Client: The target is an HTH tetR-type domain-containing protein from Actinomycetes, and the binder is a nanobody.
Target sequence: MEARTESVRRPGRPGAGTPAVPGEESILQRGLEAFAELGYDRASARELARRLGVSHNFINDRYGSKAAFWRAVMDHALGPRPEDLPERDPAVDDADLLRQTIAGFYRAAADTPLIGRILVDESSRDTERLDYLYERHIVPTLQLMAPSIERLIACGRMAPVPMDVLFFAVVPPVAGMIDGPLARRLGRPEPASPRQLADTAEALATLVVNGLLATGGQKGR
Starting nanobody: QVQLAESGGGLVQPGGSLRLSCSASGGFFYFYNMGWYRQAPGKQRELVASIGPFLNPDTNYADSVKGRFTISRDNVEKRVYLEMNNLKPEDTAVYYCNADELRKDYWGQGTQVTVSS

Computed backbone of the complex, before any changes:
Amino acid sequence: MEARTESVRRPGRPGAGTPAVPGEESILQRGLEAFAELGYDRASARELARRLGVSHNFINDRYGSKAAFWRAVMDHALGPRPEDLPERDPAVDDADLLRQTIAGFYRAAADTPLIGRILVDESSRDTERLDYLYERHIVPTLQLMAPSIERLIACGRMAPVPMDVLFFAVVPPVAGMIDGPLARRLGRPEPASPRQLADTAEALATLVVNGLLATGGQKGR
Amino acid sequence: QVQLAESGGGLVQPGGSLRLSCSASGGFFYFYNMGWYRQAPGKQRELVASIGPFLNPDTNYADSVKGRFTISRDNVEKRVYLEMNNLKPEDTAVYYCNADELRKDYWGQGTQVTVSS
């Protein structure tokens, strides 16, 4: 309701002639669902128009291209970049701060699971779409973790690891927050309560951080 | 968008030393490949030294500066440094800080280094 776009319409009522164009938020959400279900390539202009409830020219006329529509859908789903970084509490140990940051990332992913599915699908394709997701989502997410990791390395509690190793250790466990059907087969209640998801995020983050700390040397390791 | 600002240039005698500093604001500094380039009058801009991003900080140097120049970075302070020792007249140039993010280069305004008797 609030995201409904007011547009100048021809005389006549919705349903009496040309249907009213759905609000932009609804269009972007339906686009997200289509891209997550079909993937970019199989989401043809015809299939998108059908799912959006619009004419087959709508995407080209409104967004200019399928690629531009796809980016608009991603921007809608990801929202604005975080502007407020967590304040560092100097009483909080860096490993604890890192765990809190990673758990926060996992919890946030549970709110936008279709983005996670699209990221998984796009990560094996060498496309401008992957470049967009990398710059728009992956880099900002990893930057939230970087200061704690750098301090842990500097004090010897964590060994330096290549960025790709770090990414593939830290980010893929997010699947535990978004892959509901698999999680259910693995014994998670359906629907999972917000408390259960928070506990899962904390447990996953703890395992990941303990793994990262295992690379470091206390003296003698 | 990241903004880059160089400092530390100046006039120095042959054999002298300078330390250039580049401060970054905005952007995702941890993820940039950082570098120093230089351009002497009438010449093309050339790479002097580069350092890889957080967790992959490999360094590279132009042959003409190896052993005399050292690049380093401070990710917490968002700074990149170039320690220049045993300076020669041919090191005279405008020195530019560069940040490289995937398909985009960002440049500072440059700082003049002059090596002269």
Structures and outcomes here are computed, not measured: every verdict on binding is a prediction that rests on a modelled interface score.

Client: The first candidate is F31V, counting residues straight along the chain. What does F31 do beforehand?

Consultant: F31 sits in CDR1 and packs against the target's V139, L142, Q143 and M163. The mutation is computed to be strongly unfavorable, so the starting design remains the baseline. The model finds no trustworthy placement for V31. Valine is smaller and has no ring, so it probably fills this mostly greasy site poorly.

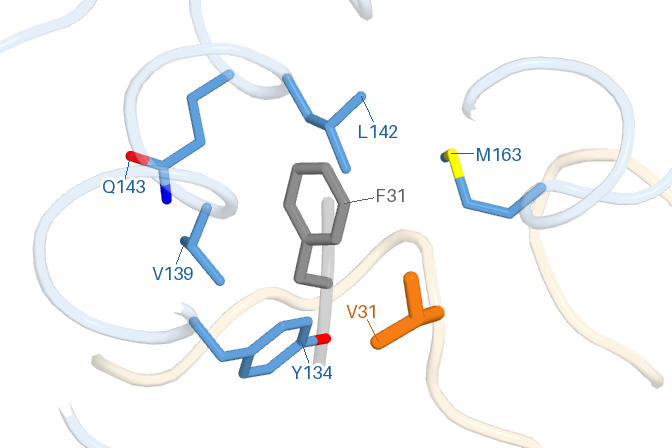
F31V in close-up, with the old side chain gray, the new one orange and the target's residues, including V139, L142, Q143 and M163, blue. Each close-up shows one of several predicted models, with close polar atoms joined by dashes; the description keeps to bonds found in a majority of the models.

Client: Next is Y30N/L55Y, one mutation in CDR1 and one in CDR2. What is at stake?

Consultant: Y30 packs on the target's Q143, A146, P147 and E150 and hydrogen-bonds to E150. L55 packs on P162, M163 and L166. Together the changes are computed to be strongly unfavorable, and the baseline stands. Neither new residue gets a dependable position. Asparagine offers less surface than tyrosine, while tyrosine is bulkier and more polar than leucine; either change could be to blame, and the pair can't say which.

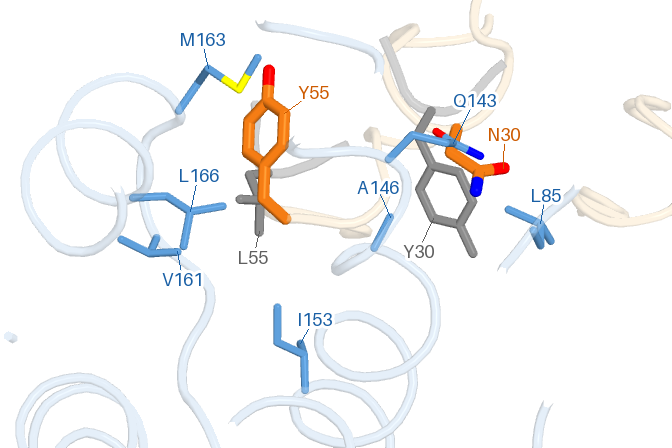
Y30N and L55Y near the target's Q143, A146, M163 and L166.

Client: F31T/F54V shrinks two phenylalanines at once. What does F54 contribute?

Consultant: F54, in CDR2, packs on the target's A146, I149, E150 and M163, while F31 covers the neighboring V139, L142 and Q143 and shares M163. Losing both rings is computed to be strongly unfavorable, so the baseline is unchanged. The model can't place T31 or V54 with confidence. Both replacements are much smaller, which probably costs contact area, though the shares of the two can't be separated.

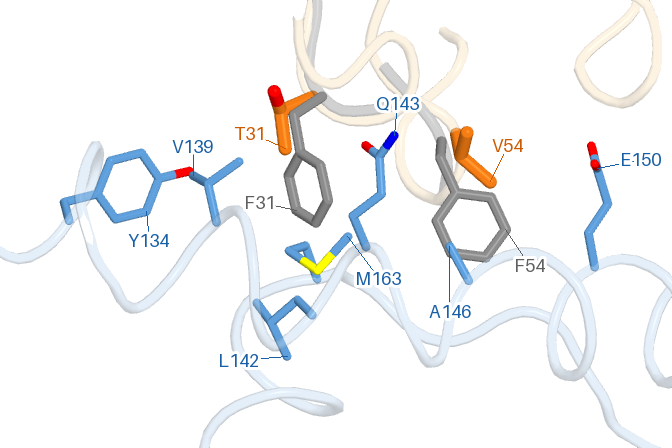
F31T and F54V laid onto the earlier design's pose, near the target's V139, L142, A146 and M163.

Client: F54H changes that CDR2 position alone and keeps an aromatic ring. Is the ring enough?

Consultant: It seems not. Against the same four target residues, A146, I149, E150 and M163, histidine is computed to be strongly unfavorable, and F54 stays in the baseline. No reliable pose emerges for H54. Histidine is aromatic but smaller and more polar than phenylalanine, a likely poor match for A146, I149 and M163.

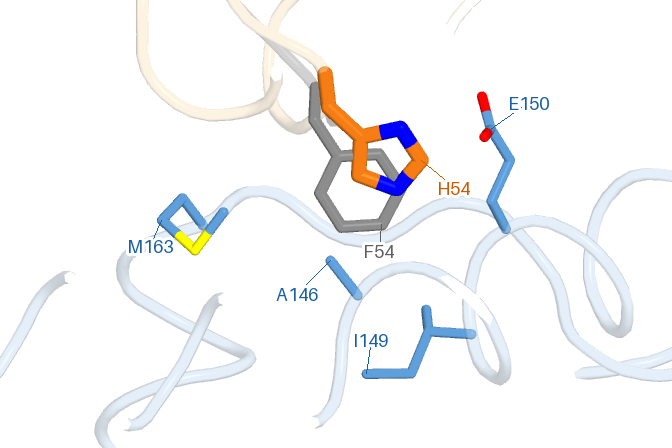
F54H laid onto the earlier design's pose, near the target's A146, I149, E150 and M163.

Client: Y30S/F31N puts two small polar residues side by side in CDR1. What would they replace?

Consultant: They replace Y30's packing on the target's Q143, A146, P147 and E150, its hydrogen bond to E150, and F31's packing on V139, L142, Q143 and M163. The prediction is strongly unfavorable, and the baseline holds. Neither S30 nor N31 is placed convincingly. Losing two large aromatic side chains probably strips away much of the contact, but the result doesn't divide the cost between them.

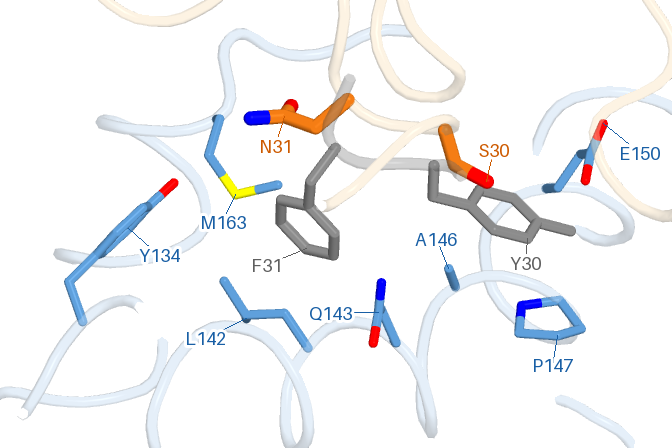
Y30S and F31N near the target's L142, Q143, A146 and M163.

Client: F31R/N56T brings a positive charge into CDR1 and trims a CDR2 side chain. What does N56 do?

Consultant: N56 hydrogen-bonds to the backbone of the target's M163, and F31 packs on V139, L142, Q143 and M163. This candidate, too, is computed to be strongly unfavorable and isn't carried forward. The model gives no firm position for R31 or T56. A charged arginine is probably ill suited to the greasy surface under F31; whether N56T adds to the damage is unknown.

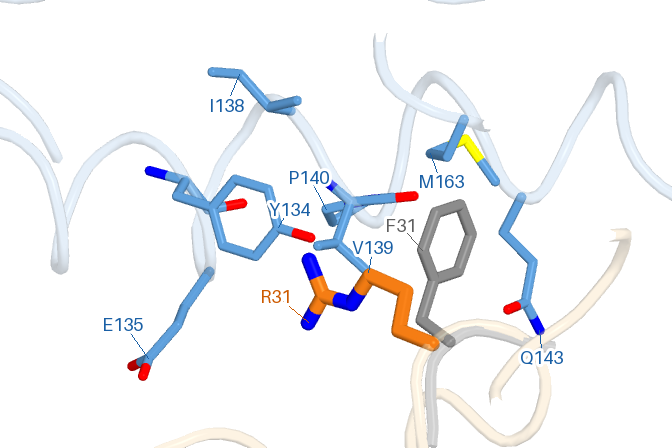
F31R laid onto the earlier design's pose, near the target's V139, P140, Q143 and M163.

Client: F54T/L55R alters two neighbors in CDR2. Which contacts are exposed to that?

Consultant: F54's packing on the target's A146, I149, E150 and M163, and L55's on P162, M163 and L166. The pair is computed to be strongly unfavorable, leaving the baseline as it was. Both new side chains lack a confident placement. Threonine is small and arginine is charged, and both probably suit this hydrophobic stretch badly, in proportions the pair doesn't reveal.

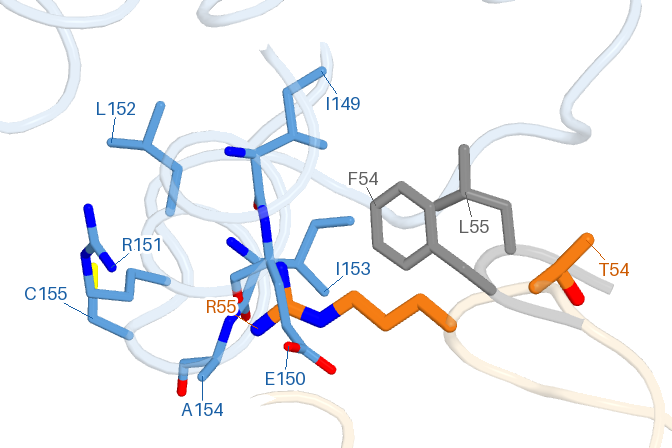
F54T and L55R laid onto the earlier design's pose, near the target's I149, E150 and I153.

Client: F28Y is a light touch in CDR1: the ring stays and a hydroxyl is added. What does F28 hold?

Consultant: F28 packs on the target's R81, V139, P140 and Q143. Tyrosine here is computed to be favorable, so Y28 joins the baseline. It keeps V139, P140 and Q143 but gives up the packing on R81. The listed contacts therefore don't explain the gain; they show only that a more polar ring is accommodated.

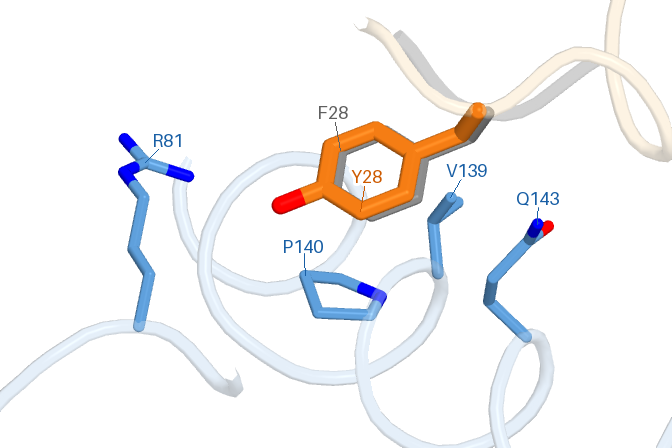
F28Y near the target's R81, V139, P140 and Q143.

Client: Back to CDR2 with F54M. Methionine is greasy and fairly long, so could it cover A146, I149, E150 and M163 as F54 does?

Consultant: It is computed to be strongly unfavorable, and the baseline keeps F54. M54 has no pose the model trusts. Since methionine is hydrophobic, greasiness alone seems insufficient; the missing aromatic ring is a plausible reason.

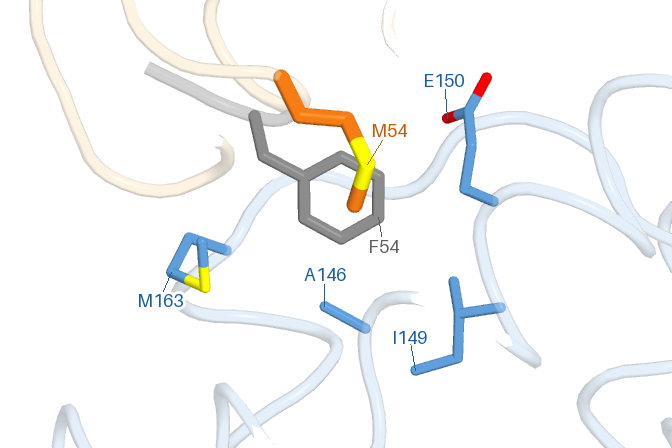
F54M near the target's A146, I149, E150 and M163.

Client: E101S removes a negative charge from CDR3. What is E101 doing in the current baseline?

Consultant: Little: it only grazes the target's Y134 and V139, with the acidic E135 in the same area. The swap is computed to be neutral, and E101 is retained. S101 lightly meets E135, while the backbones of L102 and R103 gain hydrogen bonds to E135 and R103 also packs there. Those extra contacts bring no predicted benefit, and why they don't is unclear.

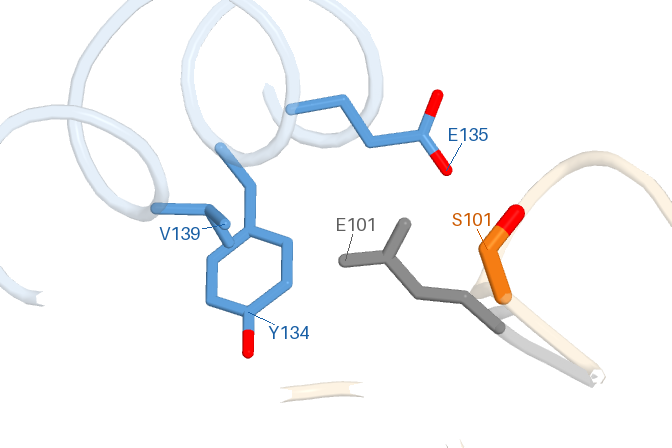
E101S near the target's Y134, E135 and V139.

Client: And E101A, which removes the charge and the polarity too?

Consultant: From the same slight contact with Y134 and V139, alanine is likewise computed to be neutral, so the baseline doesn't move. A101 just reaches E135. Elsewhere, N56 picks up packing on the target's P162 and R103 on D131, while N75, in the framework, loses its packing on E150. Gains and losses may offset each other; position 101 itself appears tolerant.

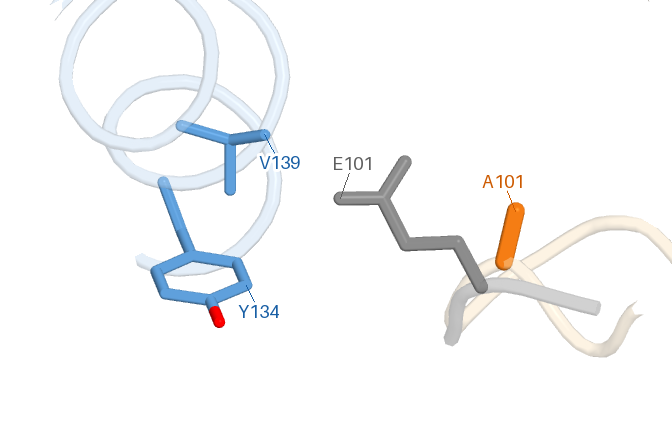
E101A near the target's Y134 and V139.

Client: Y28W/L102Y enlarges one side chain in CDR1 and another in CDR3. Where do the old ones sit?

Consultant: Y28 packs on the target's V139, P140 and Q143, and L102 on Y134 and E135. The combination is computed to be strongly unfavorable, and neither mutation is kept. W28 holds all three of its contacts, but Y102 makes only faint ones with D126, D131 and E135. R103 gains a salt bridge with D126 and packing on D131, yet F54 loses its packing on E150. The weaker contact at 102 may matter, but the pair can't prove it.

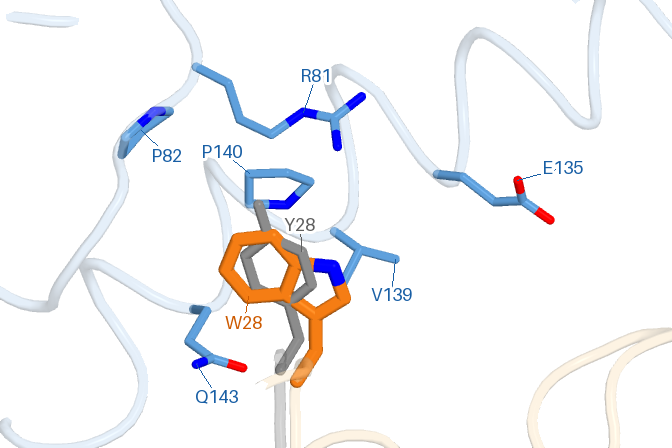
Y28W near the target's P82, V139, P140 and Q143.

Client: Y28Q/L55I drops the ring in CDR1 and reshapes a greasy side chain in CDR2. Do the old contacts survive?

Consultant: Y28 starts with V139, P140 and Q143; L55 starts with P162, M163 and L166. Jointly the mutations are computed to be strongly unfavorable, so Y28 and L55 remain. Q28 packs only on V139, though it hydrogen-bonds to Q143. I55 keeps its old contacts and adds V161. The loss of the ring at 28 is a reasonable suspect, but isoleucine isn't cleared.

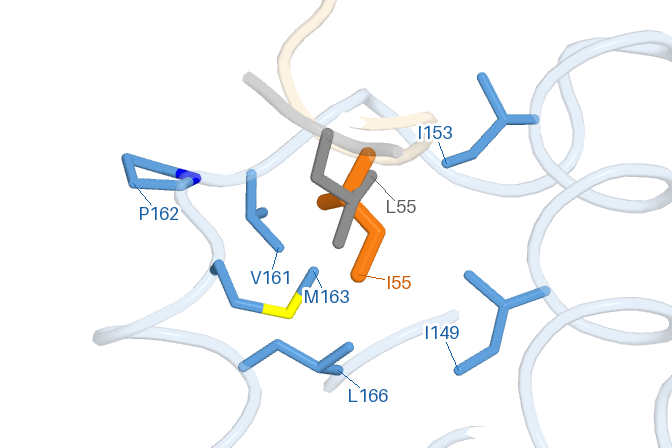
L55I near the target's V161, P162, M163 and L166.

Client: F54L tries another greasy side chain against A146, I149, E150 and M163. Does leucine manage it?

Consultant: Leucine is computed to be strongly unfavorable, and F54 stays in the baseline. Once more the model offers no pose worth trusting. Like methionine, leucine is hydrophobic but has no ring, which fits the idea that this site favors a large, greasy aromatic.

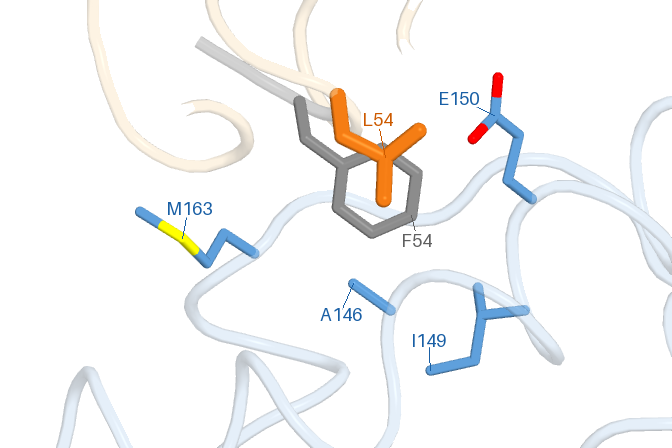
F54L near the target's A146, I149, E150 and M163.

Client: P53N lies next door in CDR2. Does P53 touch the target at all?

Consultant: Not steadily. Even so, asparagine is computed to be unfavorable, though less severely than the F54 changes, and P53 is kept. N53 makes only slight contact with M163. Around it, Y30 gains packing on L85 but loses its hydrogen bond to E150, L55 loses P162, and N56 loses its bond to the backbone of M163. Proline is more rigid than asparagine, so it may help hold the loop in shape.

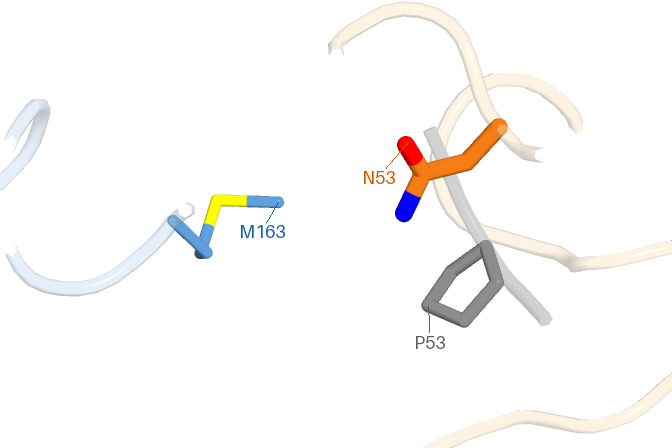
P53N near the target's M163.

Client: Y30R/D100R places positive charges in CDR1 and CDR3. What do the old residues do?

Consultant: Y30 packs on the target's Q143, A146, P147 and E150 and hydrogen-bonds to E150; D100 has no steady contact. The pair is computed to be favorable, so both mutations enter the baseline. R30 packs on A146, P147 and E150, hydrogen-bonds to Q143 and forms a salt bridge with E150. R100 still has no steady contact. L55 gains V161, N75 loses its packing on E150, and E101 now lies near the like-charged E135. Opposite charges at 30 and E150 are a likely help, but D100R's share is unknown.

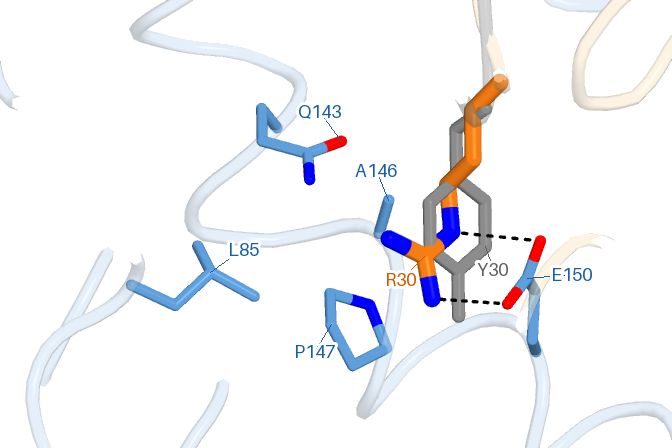
Y30R near the target's Q143, A146, P147 and E150.

Client: Which design stands as the overall best?

Consultant: The baseline carrying F28Y, Y30R and D100R. It is computed to be far more favorable than the starting design, with moderate confidence in its modelled interface.
Final nanobody: QVQLAESGGGLVQPGGSLRLSCSASGGYFRFYNMGWYRQAPGKQRELVASIGPFLNPDTNYADSVKGRFTISRDNVEKRVYLEMNNLKPEDTAVYYCNARELRKDYWGQGTQVTVSS

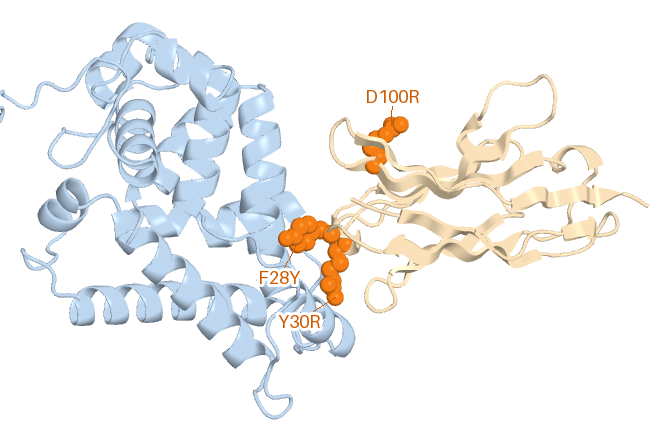
The whole final complex, with the target pale blue, the binder pale orange and the side chains that differ from the start shown as orange spheres.

Client: So what does this target want from a binder?

Consultant: The predictions favor a greasy, aromatic core ringed by positive charge. F54 is the clearest case: histidine, methionine and leucine each fail alone, so the position seems to need a ring that is both large and hydrophobic. F31 looks similar: valine fails alone, and threonine, asparagine and arginine fail in pairs. At 28, tyrosine is preferred to phenylalanine; tryptophan and glutamine appear only in unfavorable pairs, so their own effects are open.

L55 serves the greasy patch of V161, P162, M163 and L166, and N56 supplies a polar bond to M163's backbone. Keeping both is prudent, though their replacements were never tested alone. The same caution covers L102. P53 is worth keeping despite having no steady contact.

The target's acidic residues favor positive partners: R30 meets E150, R103 meets D126 and D131, and K104 meets E135. At 30, small polar residues are best avoided, though they too were tried only in pairs. Position 101 tolerates serine or alanine without predicted gain. Above all, avoid shrinking or charging the aromatic core.